# Nanobody design against bacterial ribosomal protein bL21

The target is the bacterial large ribosomal subunit protein bL21.

Target sequence: MYAIIETGGKQYRVQEGDVLILEKLPAAENDTVVFDRVLAVKQGDDFRIGTPVVEGARVTGHVLGHGRSRKIIVFKYRPKVNYRRKRGHRQPFTRVKIDRIEA

Starting nanobody, numbered sequentially rather than by an antibody scheme: EVQLVESGGGLVQPGRSLTLSCAASGFTVSNAPMGWYRQAPGKQRELVAAIIAEFGLYADSVKGRFTISRDNAKNSIYLQMNSLRPEDTALYYCAAYRTSGYSAYWGQGTQVTVSS

Predicted starting complex, target first:
């Protein structure tokens, strides 16, 4: 069984037990997260296709923790004279484990 | 007015490949959930593949052999069918979804026959 969800303007294919790396959420470790924009669900030979969402479907998970990525080179191949290299920008993220897909 | 036109069907030997095309007019495929269905004689119509956003969804009987894709420049979707088997013999329909869980528009179908 898997679903296609939309969150933060991005789409993800998910199954129960998956860990998603999302833009940081305002939630504490072990908080429940509900994804209610479910675009499709497949369970065996049963397909449910949303237009745009599958009504009554939801995906539930919980926060495993937060972090920041190592870095993103912010840039410069043409730094000014005396400009020190910019430290990499670290993107905050939240790890969410998918607990249940209800369709 | 919405129109879906399938093409690419034919008679092929087992193990060969076909590409089905579905050209749409009257709406833009880039934002629409769309799919391919098939119906063999005496059987119910079954969903074969659907394309949602950038993801393909597949019936278990075709997973790993069939690939659905979208070409926005040609306002079309395709079904690449590899390793065809006699049980894939059916009339194949393109569909567009306008109601959750149900297609609202159908093409007339293109026949695929897989036989020795």
């Amino acid at each position: 069984m898997y679903a296609i969800i939309e969150t933060g303007g991005k789409q993800y294919r998910v199954q129960e037990g998956d860990v998603l790396i999302l833009e940081k959420l305002p939630a504490a470790e072990n908080d429940t997260v509900v994804f209610d924009r479910v675009l499709a669900v497949k369970q065996g030979d049963d397909f449910r296709i949303g237009t745009p969402v599958v009504e009554g479907a939801r995906v539930t998970g919980h926060v495993l923790g937060h972090g920041r990525s190592r870095k993103i080179i912010v840039f410069k191949y043409r730094p000014k004279v005396n400009y020190r290299r910019k430290r990499g920008h670290r993107q905050p993220f939240t790890r969410v484990k998918i607990d249940r897909i209800e369709a | 007015e919405v129109q879906l036109v399938e093409s690419g069907g034919g008679l092929v030997q087992p193990g060969r490949s076909l590409t089905l095309s579905c050209a749409a007019s009257g709406f833009t495929v880039s934002n629409a959930p769309m799919g391919w269905y098939r119906q063999a004689p005496g059987k119910q119509r079954e969903l074969v593949a659907a394309i949602i956003a950038e993801f393909g969804l597949y019936a278990d009987s075709v997973k790993g052999r069939f690939t659905i894709s979208r070409d926005n420049a040609k306002n079309s979707i395709y079904l690449q069918m590899n390793s065809l088997r006699p049980e894939d013999t059916a009339l194949y329909y393109c569909a567009a979804y306008r109601t959750s869980g149900y297609s609202a528009y159908w093409g007339q179908g293109t026949q695929v026959t897989v036989s020795s």

Nothing here is measured: every structure and every effect on binding is a computed prediction.

## Step 1: Y97F+S100G

Judged against the starting design, the first reference, Y97F+S100G confers no change in predicted binding. In the binder's CDR3, Phe97 keeps the tyrosine's contact with target Ile49 but no longer rests on target Thr51, and Gly100 gives up a backbone hydrogen bond to that threonine. Binder Ile52 also loses contact with target Ala40. These losses appear tolerable, but the changes are not kept.

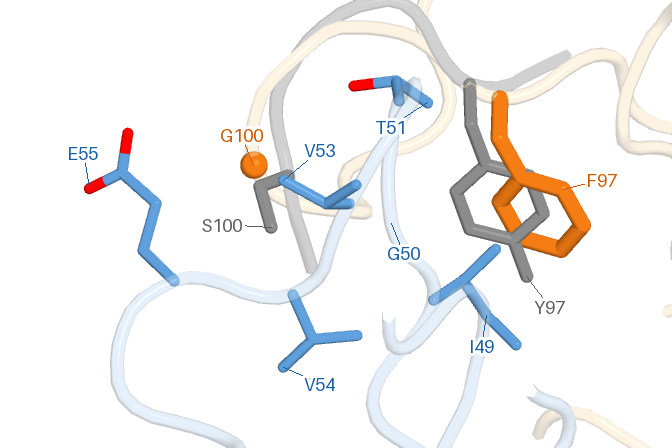
Y97F+S100G near target Ile49, Gly50 and Thr51, with old side chains in gray, new ones in orange and target residues in blue. Each close-up shows one of several predicted models, with close polar atoms joined by dashes; the description keeps to bonds found in a majority of the models.

## Step 2: Y58T+S100L

The pair Y58T+S100L is predicted to underperform the reference. Binder Tyr58, in CDR2, only grazes target Tyr2, Lys42 and Phe47, while binder Ser100 makes a backbone hydrogen bond to target Thr51. The variant has no reliable bound structure, so the contacts cannot show which change is responsible.

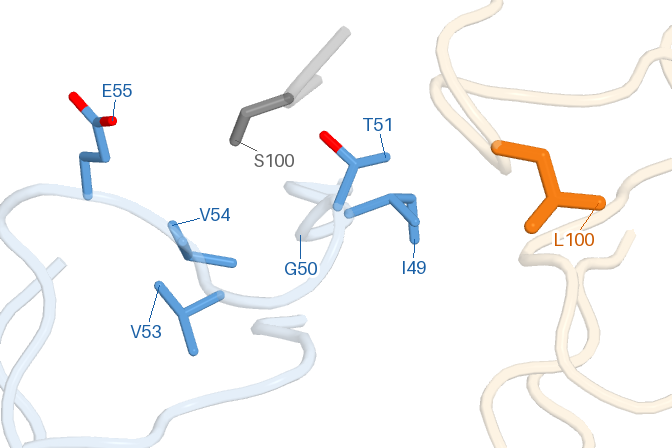
S100L, with the variant laid onto the earlier design's pose, near target Ile49, Thr51 and Val53.

## Step 3: F55Q

The F55Q variant's predicted affinity falls sharply. In CDR2, binder Phe55 lies against the target's strand residues Ile4, Gln11, Tyr12 and Arg13, and with glutamine the binder cannot be placed with confidence. Even polar residues such as glutamine and arginine offer nonpolar stems for a ring to cover, and a flexible amide probably covers them poorly.

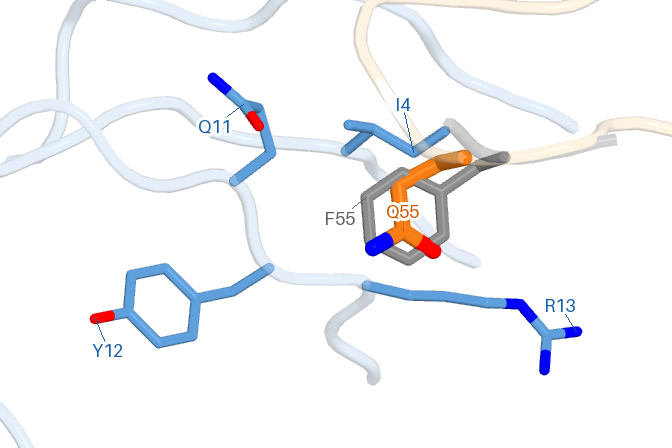
F55Q beside target Ile4, Gln11, Tyr12 and Arg13.

## Step 4: I52M+F55W

Relative to the reference, I52M+F55W confers greatly diminished predicted binding. Binder Ile52, also in CDR2, sits on the hydrophobic patch formed by target Leu39, Ala40 and Ile49, while binder Phe55 covers the patch around target Ile4. No dependable complex emerges for the variant. A longer chain and a larger ring may crowd these sites, though their effects cannot be separated.

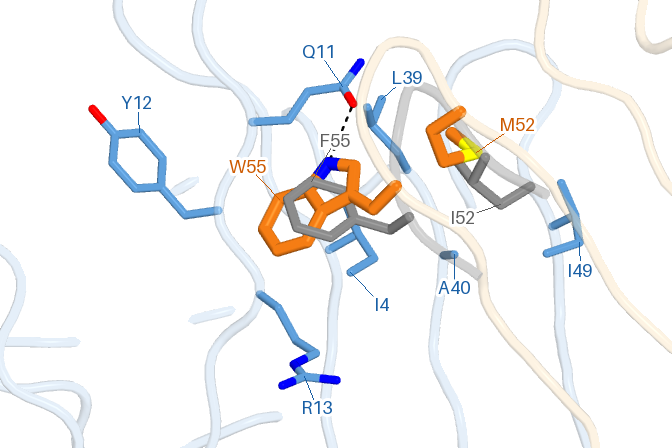
I52M+F55W among target Ile4, Tyr12, Leu39, Ala40 and Ile49.

## Step 5: L57M

L57M is predicted to outperform the reference. In CDR2, binder Leu57 contacts target Tyr2, Ile4 and Phe47. Methionine keeps these partners and also reaches target Ala40, Val41 and Lys42. Its longer, unbranched chain seems to follow this largely nonpolar strand surface more closely than leucine can. The change is carried forward in a new reference.

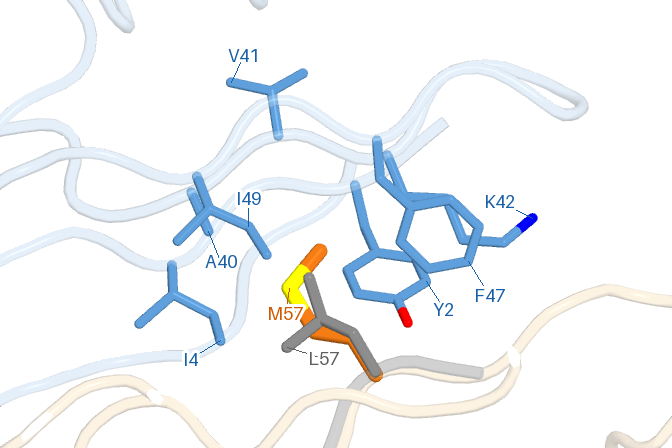
L57M with target Tyr2, Ile4, Ala40, Val41, Lys42 and Phe47.

## Step 6: F55Y

The F55Y variant's computed affinity decreases. Binder Tyr55 retains the ring's contacts with target Ile4, Gln11, Tyr12 and Arg13 and adds a hydrogen bond to the Gln11 backbone. Binder Leu47 also gains contact with target Ile49. These gains do not explain the decline, although the hydroxyl may pay more for leaving water than its new bond returns. The reference keeps Phe55.

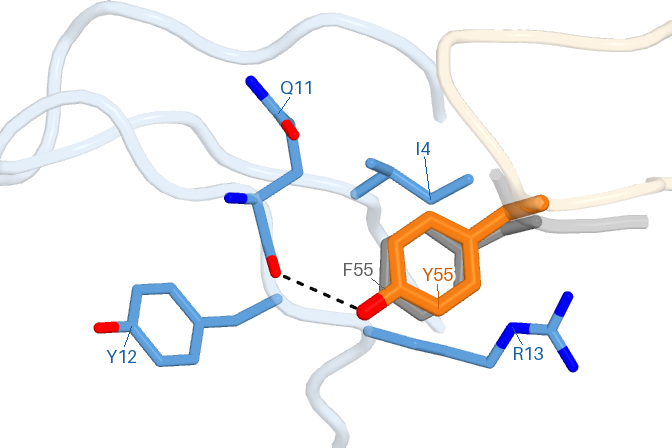
F55Y against target Ile4, Gln11, Tyr12 and Arg13.

## Step 7: F55Y+M57F

Compared with the reference, F55Y+M57F confers much weaker predicted binding, and the bound arrangement becomes uncertain. The drop exceeds that of F55Y alone, which suggests that binder Phe57 adds a penalty. A rigid ring may not fit where methionine threads among target Tyr2, Ile4, Ala40 and Phe47.

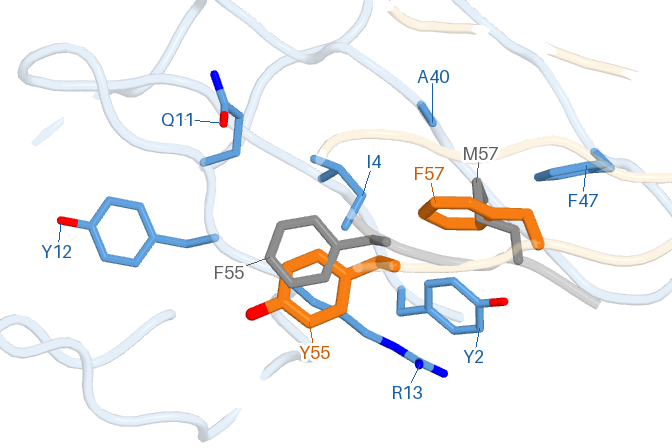
F55Y+M57F near target Tyr2, Ile4, Tyr12, Ala40 and Phe47.

## Step 8: T99S

T99S is predicted to match the reference. Binder Thr99, in CDR3, only brushes the target's loop residues Thr51 and Pro52, and serine stays in faint contact with Thr51. The lost methyl group appears to contribute little, and the reference stands.

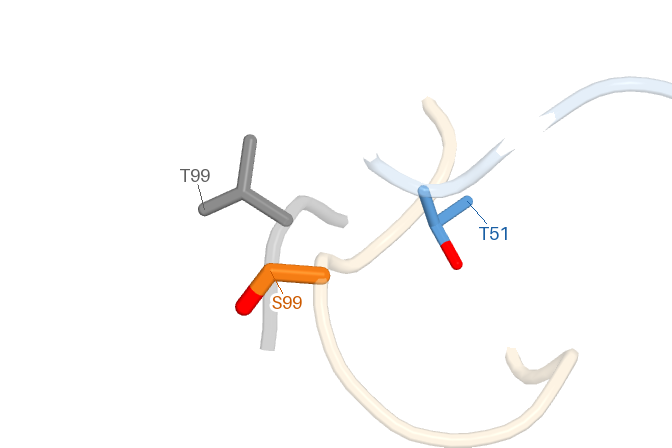
T99S next to target Thr51.

## Step 9: M57I

The M57I variant's modelled affinity decreases. Binder Ile57 still meets target Tyr2, Lys42 and Phe47 but loses Ile4, Ala40 and Val41, and binder Ile52 also slips off target Ala40. Isoleucine is hydrophobic too, but it is shorter and branches next to the backbone, so reach and shape probably matter here.

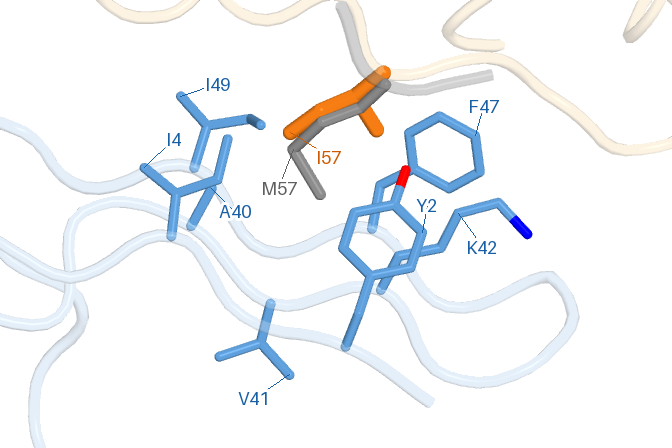
M57I with target Tyr2, Ile4, Ala40, Val41, Lys42 and Phe47.

## Step 10: F55M+M57L

Against the reference, F55M+M57L confers diminished predicted binding. Binder Met55 touches the same target residues as the phenylalanine, but Leu57 holds only target Tyr2 and Phe47. Binder Ile52 loses target Ala40, and binder Tyr97 loses target Ile49. Undoing step 5 could account for the decline, so the effect of Met55 itself remains open.

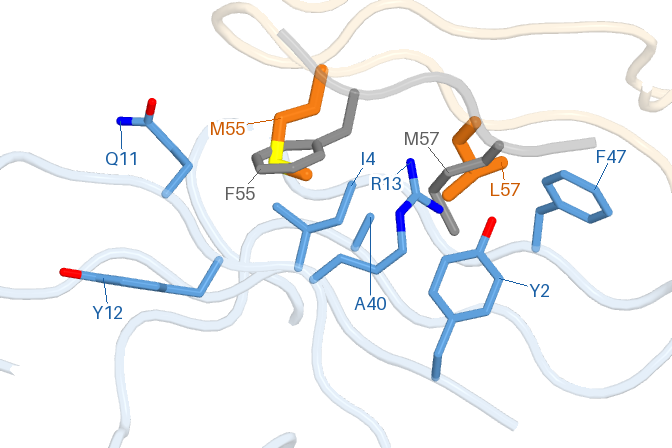
F55M+M57L beside target Tyr2, Ile4, Tyr12, Ala40 and Phe47.

## Step 11: G56L+M57V

G56L+M57V is predicted to fall far short of the reference. Binder Gly56 lies between Phe55 and Met57 in CDR2 and hardly meets target Tyr2. The variant yields no trustworthy complex. Valine is probably too short to replace methionine, and leucine may disfavor a loop shape that glycine allows, but neither change is tested alone.

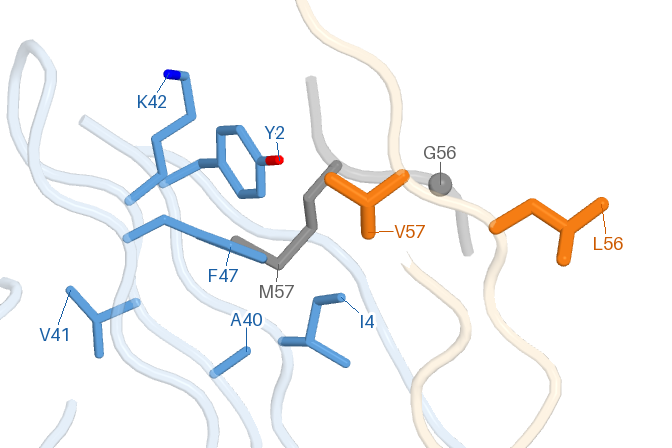
G56L+M57V near target Tyr2, Ile4, Ala40, Lys42 and Phe47.

## Step 12: Y97M

The Y97M variant's predicted affinity is maintained. Binder Met97 rests on target Ile49 as the tyrosine does, although binder Ile52 loses the contact with target Ile4 that it has in the reference. Nonpolar contact at position 97 seems sufficient without an aromatic ring. The change is not adopted.

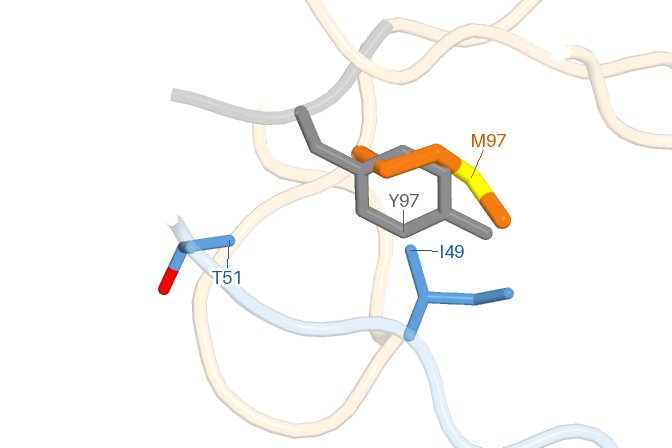
Y97M beside target Ile49 and Thr51.

## Step 13: I52F

Judged against the reference, I52F confers greatly reduced predicted binding. Binder Ile52 nestles among target Ile4, Leu39, Ala40 and Ile49, whereas the phenylalanine variant finds no convincing placement. Both side chains are hydrophobic, so the likely problem is a ring too bulky for the space.

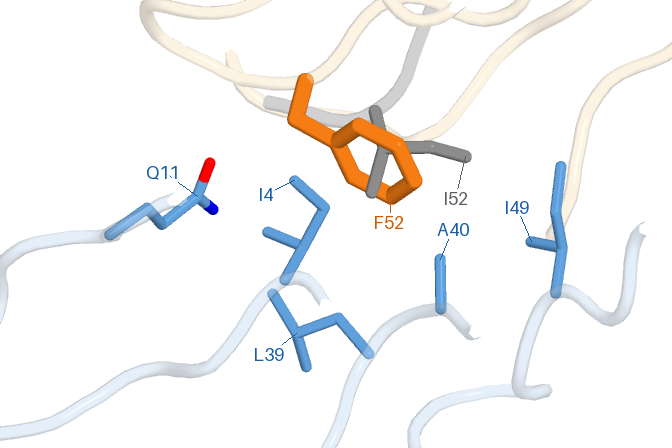
I52F among target Ile4, Gln11, Leu39, Ala40 and Ile49.

## Step 14: G56L+Y58K

G56L+Y58K is predicted to underperform the reference by a wide margin. Binder Gly56 and Tyr58 make only glancing contacts, both with target Tyr2 and the tyrosine also with target Lys42 and Phe47. The variant's binding mode is unresolved. G56L also features in the large loss of step 11, hinting at a disturbed CDR2 shape, but Lys58 may contribute as well.

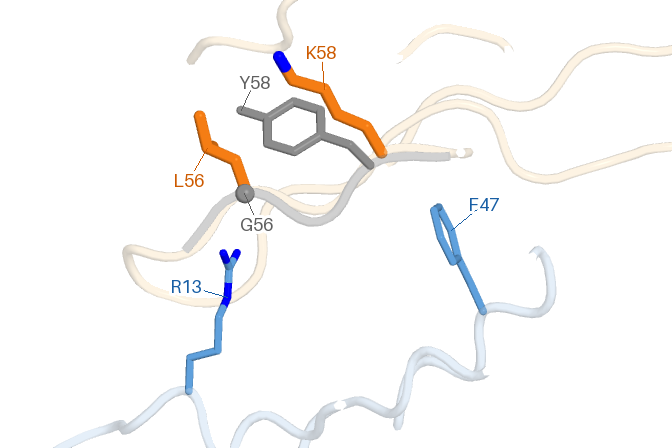
G56L+Y58K near target Arg13 and Phe47.

## Step 15: P33E+R98E

The P33E+R98E variant's expected affinity drops steeply. Binder Pro33, in CDR1, lightly touches target Ile49 and Gly50, and binder Arg98, in CDR3, skims target Thr51. No reliable structure shows where the glutamates go. Negative charge beside a nonpolar patch and loss of proline's rigidity are both plausible causes.

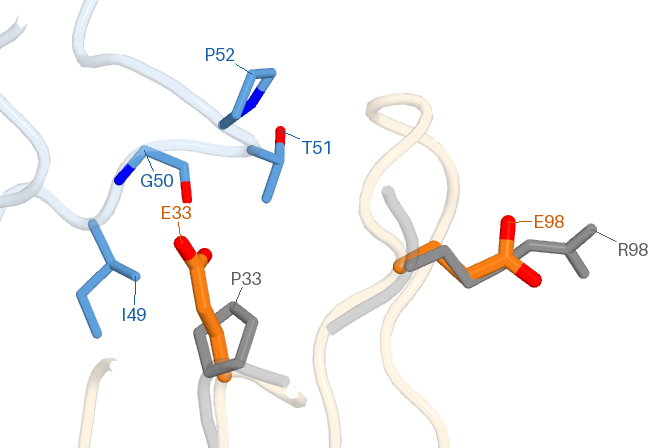
P33E+R98E, with the variant laid onto the earlier design's pose, by target Ile49, Gly50, Thr51 and Pro52.

## Step 16: Y97F+T99G

Relative to the reference, Y97F+T99G confers improved predicted binding. Binder Phe97 preserves the contact with target Ile49, while Gly99 replaces a marginal contact with a backbone hydrogen bond to target Thr51. Glycine's flexibility may let CDR3 settle against the target loop, although neither change is isolated. Both are carried into the new reference.

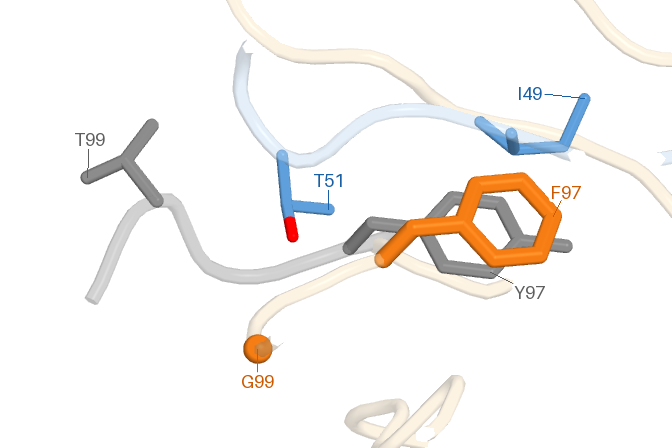
Y97F+T99G with target Ile49 and Thr51.

## Step 17: F55R+G56A

F55R+G56A is predicted to perform far below the reference, with no well-defined complex. Binder Arg55 removes the ring that covers target Ile4, Gln11, Tyr12 and Arg13, and would bring positive charge near that arginine. Alanine may also restrict the loop at binder Gly56, which only skirts target Tyr2 and Arg13. Either change could be responsible.

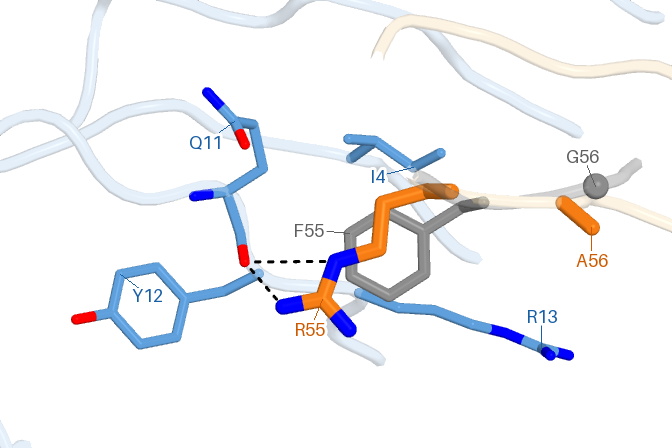
F55R+G56A beside target Ile4, Gln11, Tyr12 and Arg13.

## Step 18: S103D

The S103D variant's predicted affinity increases. Neither serine nor aspartate at this CDR3 position makes a lasting contact with the target. The backbone hydrogen bond to target Thr51 moves from binder Gly99 to binder Arg98, which suggests an indirect effect on loop shape, but the contacts do not establish the cause of the gain. Asp103 joins the reference.

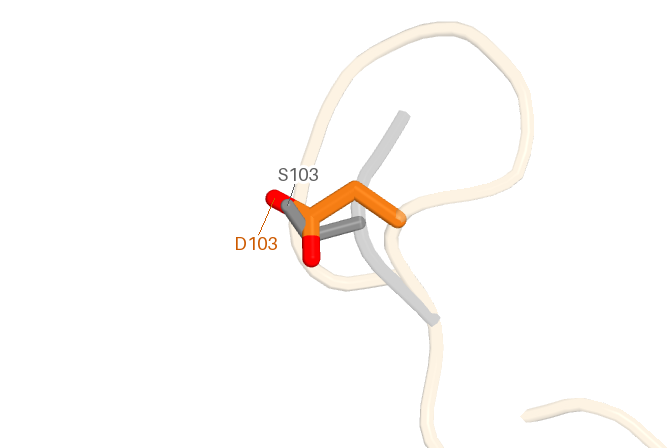
S103D, with no target residue close enough to be drawn.

## Step 19: Y58F

Compared with the reference, Y58F confers no change in predicted binding. Binder Phe58 makes the same faint contacts as the tyrosine with target Tyr2, Lys42 and Phe47. The hydroxyl appears dispensable, and the reference keeps Tyr58.

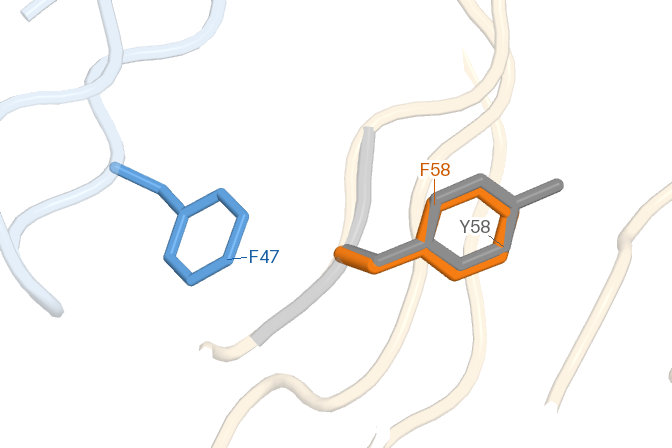
Y58F near target Phe47.

## The resulting design

The best design is the reference from step 18, which carries L57M+Y97F+T99G+S103D. It is predicted to bind far better than the starting nanobody, and its interface is modelled with confidence.

Final sequence: EVQLVESGGGLVQPGRSLTLSCAASGFTVSNAPMGWYRQAPGKQRELVAAIIAEFGMYADSVKGRFTISRDNAKNSIYLQMNSLRPEDTALYYCAAFRGSGYDAYWGQGTQVTVSS

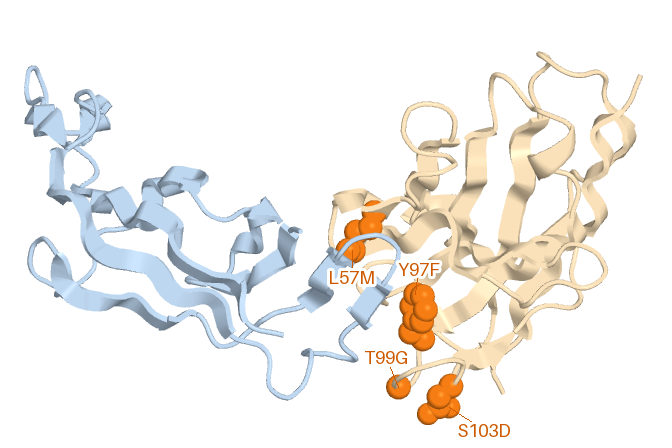
The whole final complex, with the target in pale blue, the binder in pale orange and side chains that differ from the start as orange spheres.

## What this target wants from a binder

The predictions favor a closely fitted, hydrophobic CDR2 laid across the target's strands. Binder position 52 suits a compact aliphatic side chain, isoleucine, against target Ile4, Leu39, Ala40 and Ile49. Position 55 suits a plain phenyl ring over target Ile4, Gln11, Tyr12 and Arg13. Position 57 does best with long, flexible methionine, which reaches target Tyr2, Ile4, Ala40, Lys42 and Phe47. Between them, binder Gly56 makes a backbone hydrogen bond to target Arg13 in the final model.

In CDR3, position 97 accepts tyrosine, phenylalanine or methionine against target Ile49, and the backbone hydrogen-bonds to target Thr51. The favored loop combines Phe97, Gly99 and Asp103. In the binder's framework, Leu47 and Ala59 contact target Phe47, and binder Asp60 forms a salt bridge with target Lys42, though no step tests these positions.

The predictions argue against a bulky ring at binder position 52, glutamine or tyrosine at 55, and shorter, branched side chains at 57. Variants that replace Gly56, remove the ring at 58 or put glutamates at 33 and 98 also fare poorly, although that evidence comes only from paired changes.